Mutations of an antibody Fv against yeast LST7

A loop phenylalanine, flanked by charged residues, marks the site on Saccharomyces cerevisiae protein LST7 where this antibody Fv is modelled to bind. All structures and binding effects described here are computed, not measured.

Target sequence: MSSTVISLAHFCDKHGPRIISVTQSAEKGTLGEELLVPDYPTESYCESCLLQFPEESTRSMRCFIEDVPFITTQYSSIRYQLLNSIIKRAFSEETMIYDNMPFIFFDDLRGLNLVIGFKLYDENARGNERRYCFILTVDSRSHDDSMKMLSEHWNFIIGGFDKMIAYIKNIHKSEFLGKNKTVENNLETLNNNAFIGSYLRANKSKFGRNLVSLTDDKFLFVRIHKWNSFLLHTVMNENKLP

Starting Fv: VH: QITLKESGPTLVKPTQTLTLTCTFSGFSLTTSGVSVSWIRQPPGKALEWLASIYWDRSKYNNPSLKSRLTVTKDTSKNQVVLTMTNMDPVDTATYYCARLEDYTYFDSWGQGTLVTVSS VL: DIQMTQSPSSLSTSVGDRVTITCRASQGISSYLAWYQQKPGKAPKLLIYEASSLESGVASRFSGSGSGTDFTFTISSLQPEDVATYFCQQFYSYPRTFGQGTKLEIK

This is the structural model for those sequences.
Amino acid sequence: MSSTVISLAHFCDKHGPRIISVTQSAEKGTLGEELLVPDYPTESYCESCLLQFPEESTRSMRCFIEDVPFITTQYSSIRYQLLNSIIKRAFSEETMIYDNMPFIFFDDLRGLNLVIGFKLYDENARGNERRYCFILTVDSRSHDDSMKMLSEHWNFIIGGFDKMIAYIKNIHKSEFLGKNKTVENNLETLNNNAFIGSYLRANKSKFGRNLVSLTDDKFLFVRIHKWNSFLLHTVMNENKLP
Amino acid sequence: QITLKESGPTLVKPTQTLTLTCTFSGFSLTTSGVSVSWIRQPPGKALEWLASIYWDRSKYNNPSLKSRLTVTKDTSKNQVVLTMTNMDPVDTATYYCARLEDYTYFDSWGQGTLVTVSS
Amino acid sequence: DIQMTQSPSSLSTSVGDRVTITCRASQGISSYLAWYQQKPGKAPKLLIYEASSLESGVASRFSGSGSGTDFTFTISSLQPEDVATYFCQQFYSYPRTFGQGTKLEIK
């Protein structure tokens, strides 16, 4: 059973902290069927919370790197309570800066967690911003072993999350500019002020949007799945994580 | 090395049912976003996508032909089978099976099989 | 259904010349377009994916550009082995649809 996972989470205007996706590995040479979540309730999920793959009937993604299966789902039935506790802690940290500033927390319950938060403009969101984070969770019995792994892979992990965040921000900016010239002028001003988007939302109904909608990239979560699988595989393979 | 090969009859009469088998190797239908798909090409005309089947048995059929098409798989044999009912001379084409990657494009193609529909 | 329209339908040109083929989608498809080469009697071969990315093992004289509705495929310097039919394919939505093809000849 994998002891290291990568999660993407956000702070939902309606639901608070929510996992959007979790990527996990299974034993080399297996199919990882125990990690698949073929059916999960979506009735309580708003659009901003929902994981969307290009084929709407698909609830999980699976790929293989050197015969190791990697699976991405909206939640982990195996680790559901742990991951919920982790994201609640991550979004309650007053020192979290949603711009390239990683932070770490560790405790006996939640293990070692490396968090990088980021924001996207969304005129439908409270304060015209949606808050997200990527989280690497190392569930090791030894804090020293987890910190050793993290220190050996620090630049790789941070660089990997930064690249995906930069990609998401880039295609979000391109979609935003392509559909709205008035917002284009405000984006130029936004480079100078984080609150500018709030005046564009007067009297609008608040419908949360997921990352696919915000980026107009139907394959976004396929890319995230494959990238997170690559990052996780590299860290686990080079460091032989328990 | 990925290979796909189409097999089945090359001559059918109008109203008959066509059954084609795609036998593939070098991969299995275990990865999300990967499908084995059927595409046809009438002589001198554009390619037309017919159907795709994925690892979890999810299927997509061309709406213009939906009631005529059935696609199934046999994972143990690495085979995908296309059945197309009520054949007509306009269905004369080279039929290809192909691997689709990441819900996107066709990265590996079979050699194709020409199916002629004539009375 | 998203219609893909290629231009020209055929093209005859000389070795060493620059070749340009266009593909237009009936609606926006972002960059979700692939280009294929099909030699007579052969299966199609993927050359370019996601509008501009060159498939592994494909010669660098092939390139693609565009987004939205208008896409361009270019051969910078035509070689004799490039005689084939070229076509685009959108993967924005189902049904997957193809351009009608451009037959390229040397003369």

Numbering runs sequentially along each chain and follows no antibody scheme. Binder residues are labelled heavy or light, and unlabelled residues belong to LST7.

In the starting model, heavy Thr104, light Tyr32 and light Phe91 surround that phenylalanine, Phe219. Heavy Asp102 and light Glu50 form salt bridges with Lys226 and Arg223, respectively, on the adjoining helix. CDR-H1 lies along the strand from Met61 to Phe64, and CDR-H2 faces the loop around Glu55.

1. Heavy S58R replaces a CDR-H2 serine that only grazes Ser57. The mutant's predicted interaction loses strength against the parent sequence, the best design so far, which is retained. The arginine rests against Ser57 and hydrogen-bonds to the backbone of Glu55 and Glu56. However, heavy Trp55 loses Leu36 and Arg62, and heavy Tyr60 loses Glu55, so in this background the lost aromatic packing may outweigh the new bonds.

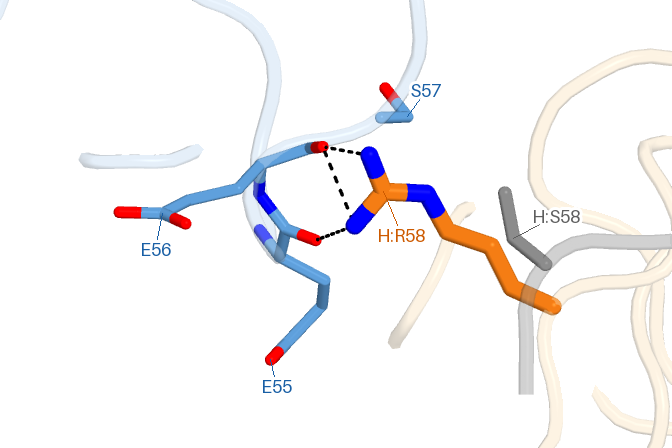
Heavy S58R is shown with Glu55, Glu56 and Ser57, the old side chain in gray, the new one in orange and the target residues in blue. Only one of the repeated predictions is pictured each time, with dashes for its possible hydrogen bonds; the discussion ignores those that don't recur across predictions.

2. The binder is altered by heavy T30S and light S30N. Heavy Thr30 touches Leu31 and Phe64 and bonds through its backbone to Arg62, while light Ser30 has no stable contact. The modelled grip is greatly loosened, and neither mutation is kept. Light Asn30 gains hydrogen bonds to Asp216, but heavy Ser30, lacking threonine's methyl group, loses Leu31. Heavy Trp55 also loses Leu36, and heavy Tyr60 moves from Glu55 to Glu56. These modest changes do not explain so large a drop.

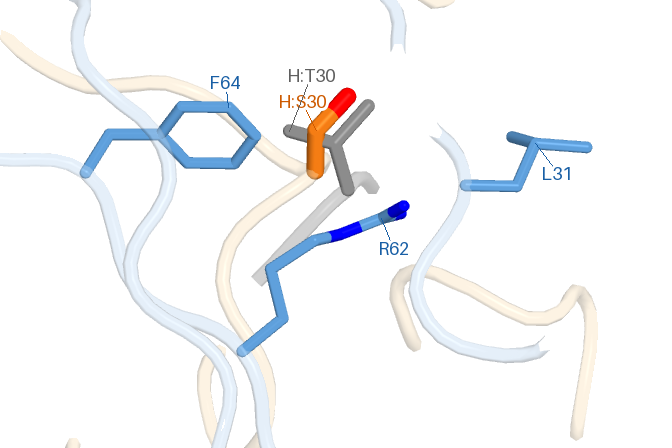
Heavy T30S is shown with target Leu31, Arg62 and Phe64.

3. Light Y92R changes a CDR-L3 tyrosine whose backbone hydrogen-bonds to Lys218. After this mutation, the binder is predicted to bind tighter and becomes the parent sequence. The backbone bond persists, but light Arg92 and light Arg96 now sit near the positive Lys218. Like charges should repel, so the contacts leave the gain unexplained.

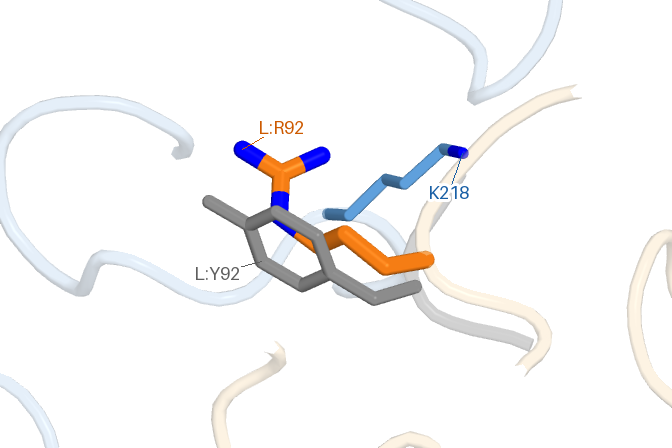
Light Y92R is shown beside target Lys218.

4. Heavy S58K and light S30N replace two serines, the first now hydrogen-bonded to Ser57 and the second without a partner. The computed interaction keeps about the strength of the parent sequence, which stays in place. Heavy Lys58 bonds to the Glu56 backbone, light Asn30 bonds to Asp216, and heavy Glu101 pairs with Lys226. Lost packing on Arg62, Cys63 and Phe64 may cancel these polar gains.

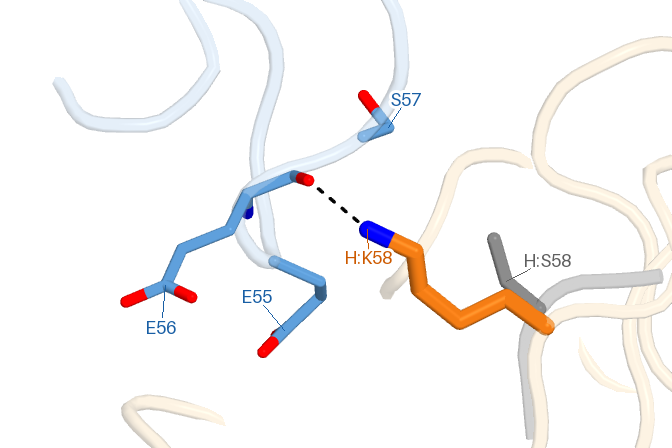
Heavy S58K is shown with target Glu55, Glu56 and Ser57.

5. The binder is altered by heavy T30I/S37G and light R92Y. Heavy Thr30 contacts Arg62 and Phe64, heavy Ser37 has no lasting contact, and light Arg92 bonds to Lys218. The predicted grip is much looser, and the mutant is dropped. No reliable pose emerges. A bulkier isoleucine beside the strand or a flexible glycine could disturb CDR-H1, but no single mutation can be blamed.

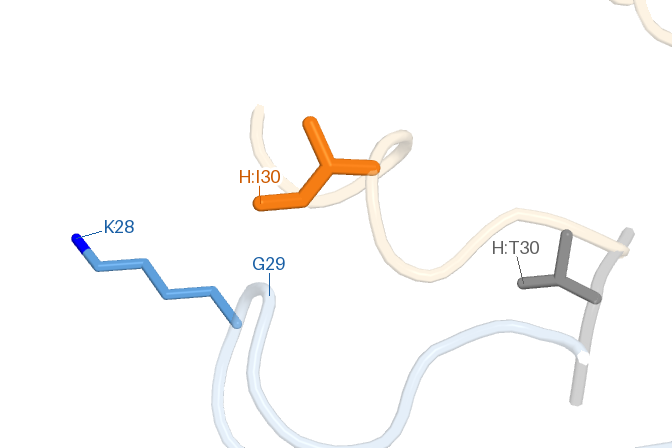
Heavy T30I is shown with target Lys28 and Gly29, the old binder superimposed on the new pose.

6. Heavy E101Q and light S30N replace a CDR-H3 glutamate that brushes Lys226 and the unengaged CDR-L1 serine. After both mutations, the binder is expected to bind slightly tighter, and both carry forward. Heavy Gln101 has no stable contact, while light Asn30 hydrogen-bonds to the side chain and backbone of Asp216. The longer amide plausibly helps by reaching Asp216, this time at no cost to other contacts, although its effect is not isolated.

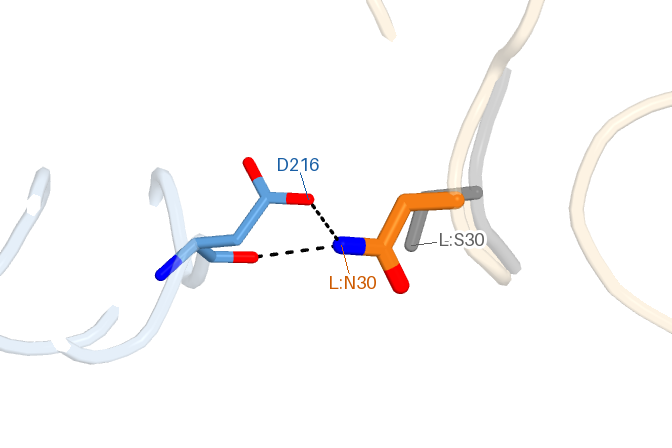
Light S30N is shown beside target Asp216.

7. Heavy T31W/W55N/D56H is combined with light N30A. Heavy Thr31 lies against Cys63, heavy Trp55 against Leu36 and Arg62, and heavy Asp56 skims Ser57 and Thr58; light Asn30 bonds to Asp216. The modelled interaction loses much strength against the parent sequence, which is retained. The pose is too uncertain to assign contacts. Removing both a broad aromatic surface and a hydrogen-bonding amide, while adding bulk beside the strand, probably contributes.

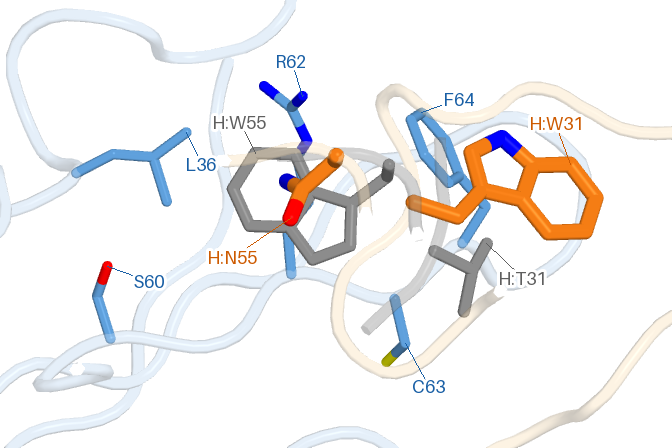
Heavy T31W/W55N is shown with target Leu36, Ser60, Arg62, Cys63 and Phe64.

8. The binder is altered by heavy T31Q/W55D/Y103R and light N30K. These again replace the partners of Cys63, Leu36, Arg62 and Asp216, along with heavy Tyr103, which spans Pro54, Glu55, Phe219 and Val222. The computed grip is greatly loosened, and the mutant is discarded. It has no dependable pose, possibly because charged side chains cannot supply the packing of the two aromatic residues.

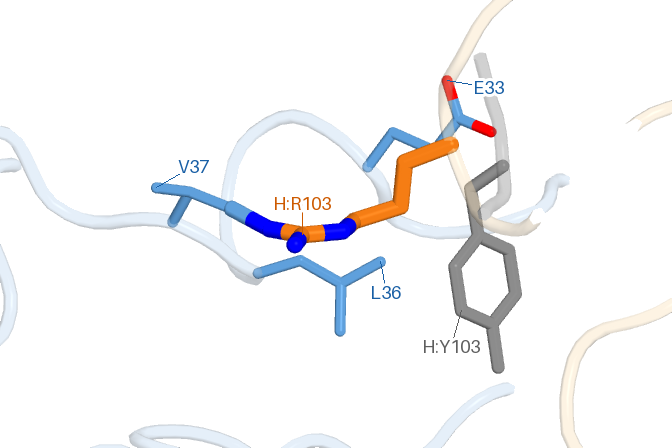
Heavy Y103R is shown with target Glu33, Leu36 and Val37, the old binder superimposed on the new pose.

9. Heavy T30S/D56E/S58R is combined with light E55Q/R92Y. Heavy Thr30 contacts Arg62 and Phe64, heavy Asp56 skims Ser57 and Thr58, and heavy Ser58 bonds to Ser57. Light Glu55 has no stable partner, and light Arg92 bonds to Lys218. After these mutations, the binder is predicted to bind slightly tighter and becomes the parent sequence. The main contacts survive, and heavy Arg58 adds packing on Ser57, which may help. Heavy T30S, heavy S58R and light R92Y all appear in earlier, weaker mutants, suggesting that the surrounding sequence matters.

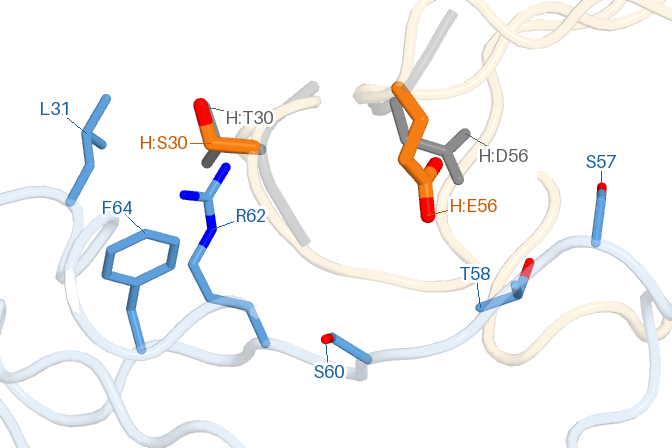
Heavy T30S/D56E is shown with target Leu31, Ser57, Thr58, Ser60, Arg62 and Phe64.

10. Heavy S30R/K59T replaces a serine that contacts Arg62 and Phe64 and a CDR-H2 lysine with no lasting contact. The predicted interaction gains a little strength over the parent sequence, and both mutations are kept. Heavy Arg30 preserves the serine's contacts, and heavy Thr59 remains unengaged. A later model pairs this arginine with Asp67, but the contacts at this step do not explain the gain.

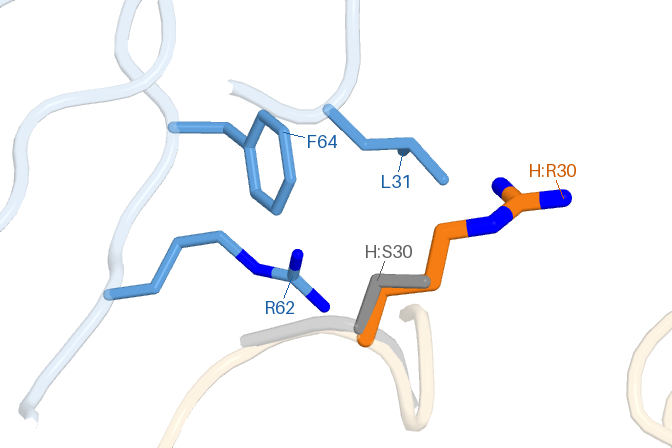
Heavy S30R is shown with target Leu31, Arg62 and Phe64.

11. The binder is altered by heavy R57D/R58K/Q101W. Heavy Arg57 has no stable contact, heavy Arg58 here bonds to Thr58, and heavy Gln101 grazes Lys226. The modelled grip is much looser, so the parent sequence stands. None of the new side chains engages LST7 firmly. Heavy Tyr103 gains Phe219, but the Thr58 bond and the packing of heavy Asp102 on Lys226 disappear, which may account for part of the loss.

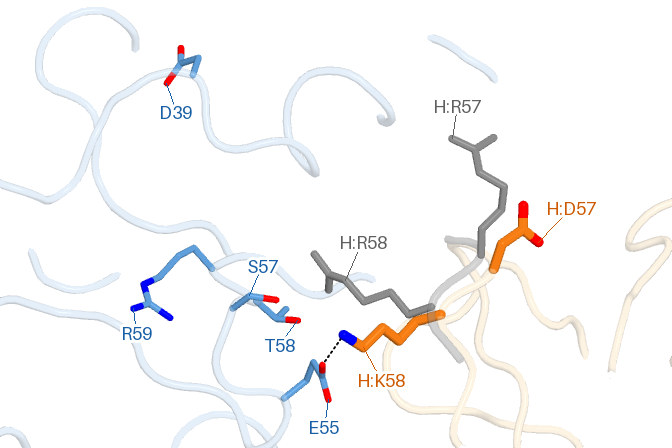
Heavy R57D/R58K is shown with target Asp39, Glu55, Ser57, Thr58 and Arg59.

12. Heavy T31E/R58K/S108Y changes the threonine on Cys63, the arginine bonded to Thr58 and an unengaged CDR-H3 serine. After these mutations, the binder is expected to bind more loosely and is set aside. Heavy Glu31 touches Cys63 and Phe64, heavy Lys58 bonds to Ser57 and Thr58, and heavy Tyr54 engages Glu55. Losses elsewhere may matter more: light Asn30 releases the Asp216 side chain, and heavy Asp102 no longer packs against Lys226.

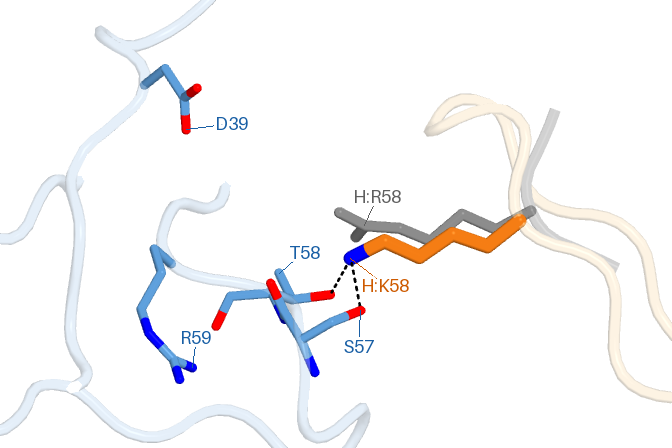
Heavy R58K is shown with target Asp39, Ser57, Thr58 and Arg59.

13. Heavy T104Q replaces the CDR-H3 threonine lying against Phe219. The computed interaction gains slightly in strength, and this mutant becomes the parent sequence. The glutamine keeps that contact, and heavy Tyr103 joins it on Phe219. The longer, more flexible side chain may let the loop fit more closely around the ring.

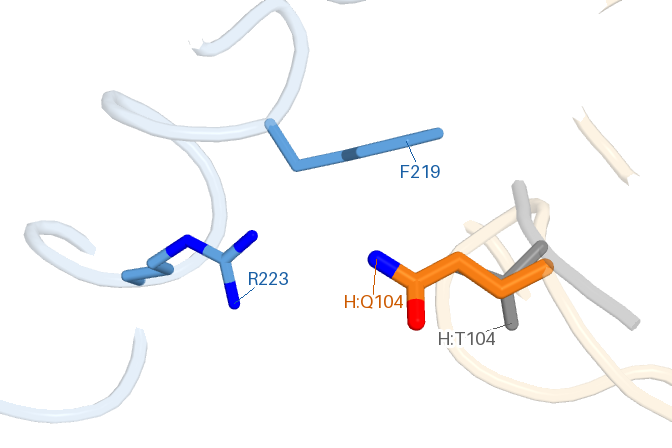
Heavy T104Q is shown with target Phe219 and Arg223.

14. The binder is altered by heavy R57G/R58K/Q104T. Heavy Arg57 has no stable partner, heavy Arg58 now bonds to Ser57, and heavy Gln104 touches Phe219. The predicted grip is loosened, and the mutations are not kept. Heavy Lys58 bonds to the backbone of Glu55 and Glu56. Heavy Thr104 still touches Phe219, but heavy Tyr103 trades that ring for Ser57. Undoing the previous gain probably contributes, although the CDR-H2 mutations may add to the loss.

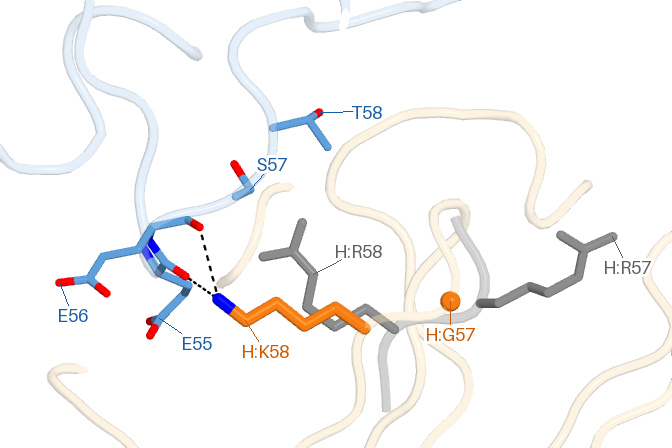
Heavy R57G/R58K is shown with target Glu55, Glu56, Ser57 and Thr58.

15. Heavy T31M/Q101L/Q104M puts hydrophobic residues in place of the threonine on Cys63, an unengaged glutamine and the glutamine on Phe219. After these mutations, the binder is predicted to bind far more loosely and is dropped. Heavy Met104 keeps Phe219, but the pose shifts: heavy Met31 moves to Gly29, heavy Arg30 leaves Arg62 and Phe64 for Gly32, and heavy Ser32 loses Met61. Displacement of CDR-H1 from its seat on the strand is a likely cause.

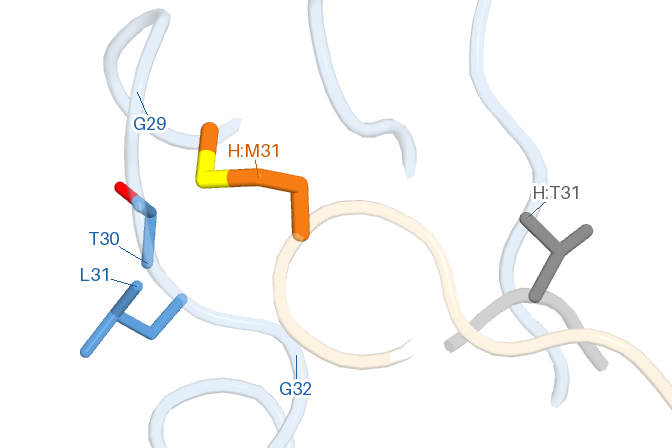
Heavy T31M is shown with target Gly29, Thr30, Leu31 and Gly32, the old binder superimposed on the new pose.

16. Heavy R58H replaces the arginine hydrogen-bonded to Ser57. The modelled interaction keeps about the strength of the parent sequence, which is retained. The histidine hydrogen-bonds to and lies against both Glu55 and Ser57. Extra polar contacts on this loop may do little more than replace bonds to water.

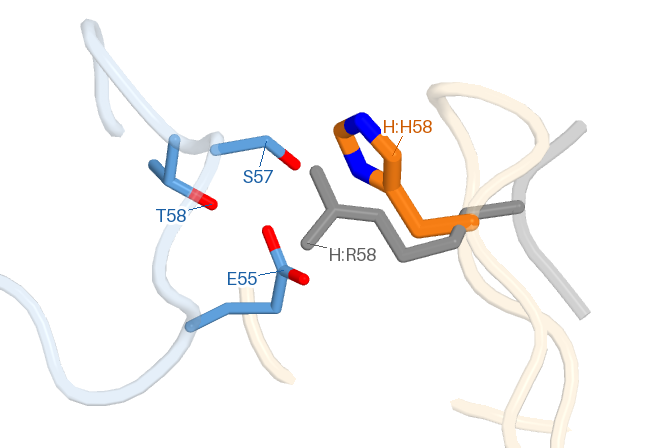
Heavy R58H is shown with target Glu55, Ser57 and Thr58.

The best design overall is mutant 13, which carries heavy T30R/D56E/S58R/K59T/E101Q/T104Q and light S30N/E55Q. It is predicted to bind far better than the starting Fv, and its interface is modelled with confidence.

Final Fv: VH: QITLKESGPTLVKPTQTLTLTCTFSGFSLRTSGVSVSWIRQPPGKALEWLASIYWERRTYNNPSLKSRLTVTKDTSKNQVVLTMTNMDPVDTATYYCARLQDYQYFDSWGQGTLVTVSS VL: DIQMTQSPSSLSTSVGDRVTITCRASQGINSYLAWYQQKPGKAPKLLIYEASSLQSGVASRFSGSGSGTDFTFTISSLQPEDVATYFCQQFYSYPRTFGQGTKLEIK

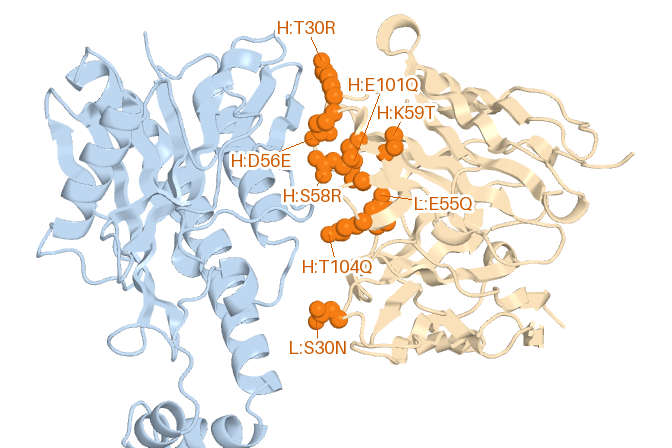
The final complex is shown with LST7 in pale blue, the binder in pale orange and the side chains that differ from the start as orange spheres.

The predictions favor a binder that encloses Phe219 with aromatic side chains at heavy 103, light 32 and light 91, with glutamine slightly preferred to threonine at heavy 104. Around this cluster, the best design keeps acidic residues at heavy 102 and light 50 for Lys226 and Arg223, and an asparagine at light 30 for Asp216. Light 92 bonds to Lys218 through its backbone and accepts tyrosine or arginine.

Along the strand, the predictions favor small residues at heavy 31 and 32, backbone hydrogen bonds with Arg62, and heavy Trp55 over Leu36 and Arg62. Arginine suits heavy 30, where it touches Phe64 and can pair with Asp67, and either arginine or histidine serves at heavy 58.

The models argue against larger residues at heavy 31, polar or charged replacements for heavy Trp55 and heavy Tyr103, and bulky hydrophobic residues at heavy 101. Lysine at heavy 58 never accompanies a predicted gain. Each of these cautions rests on mutants with several mutations, so the individual costs remain uncertain.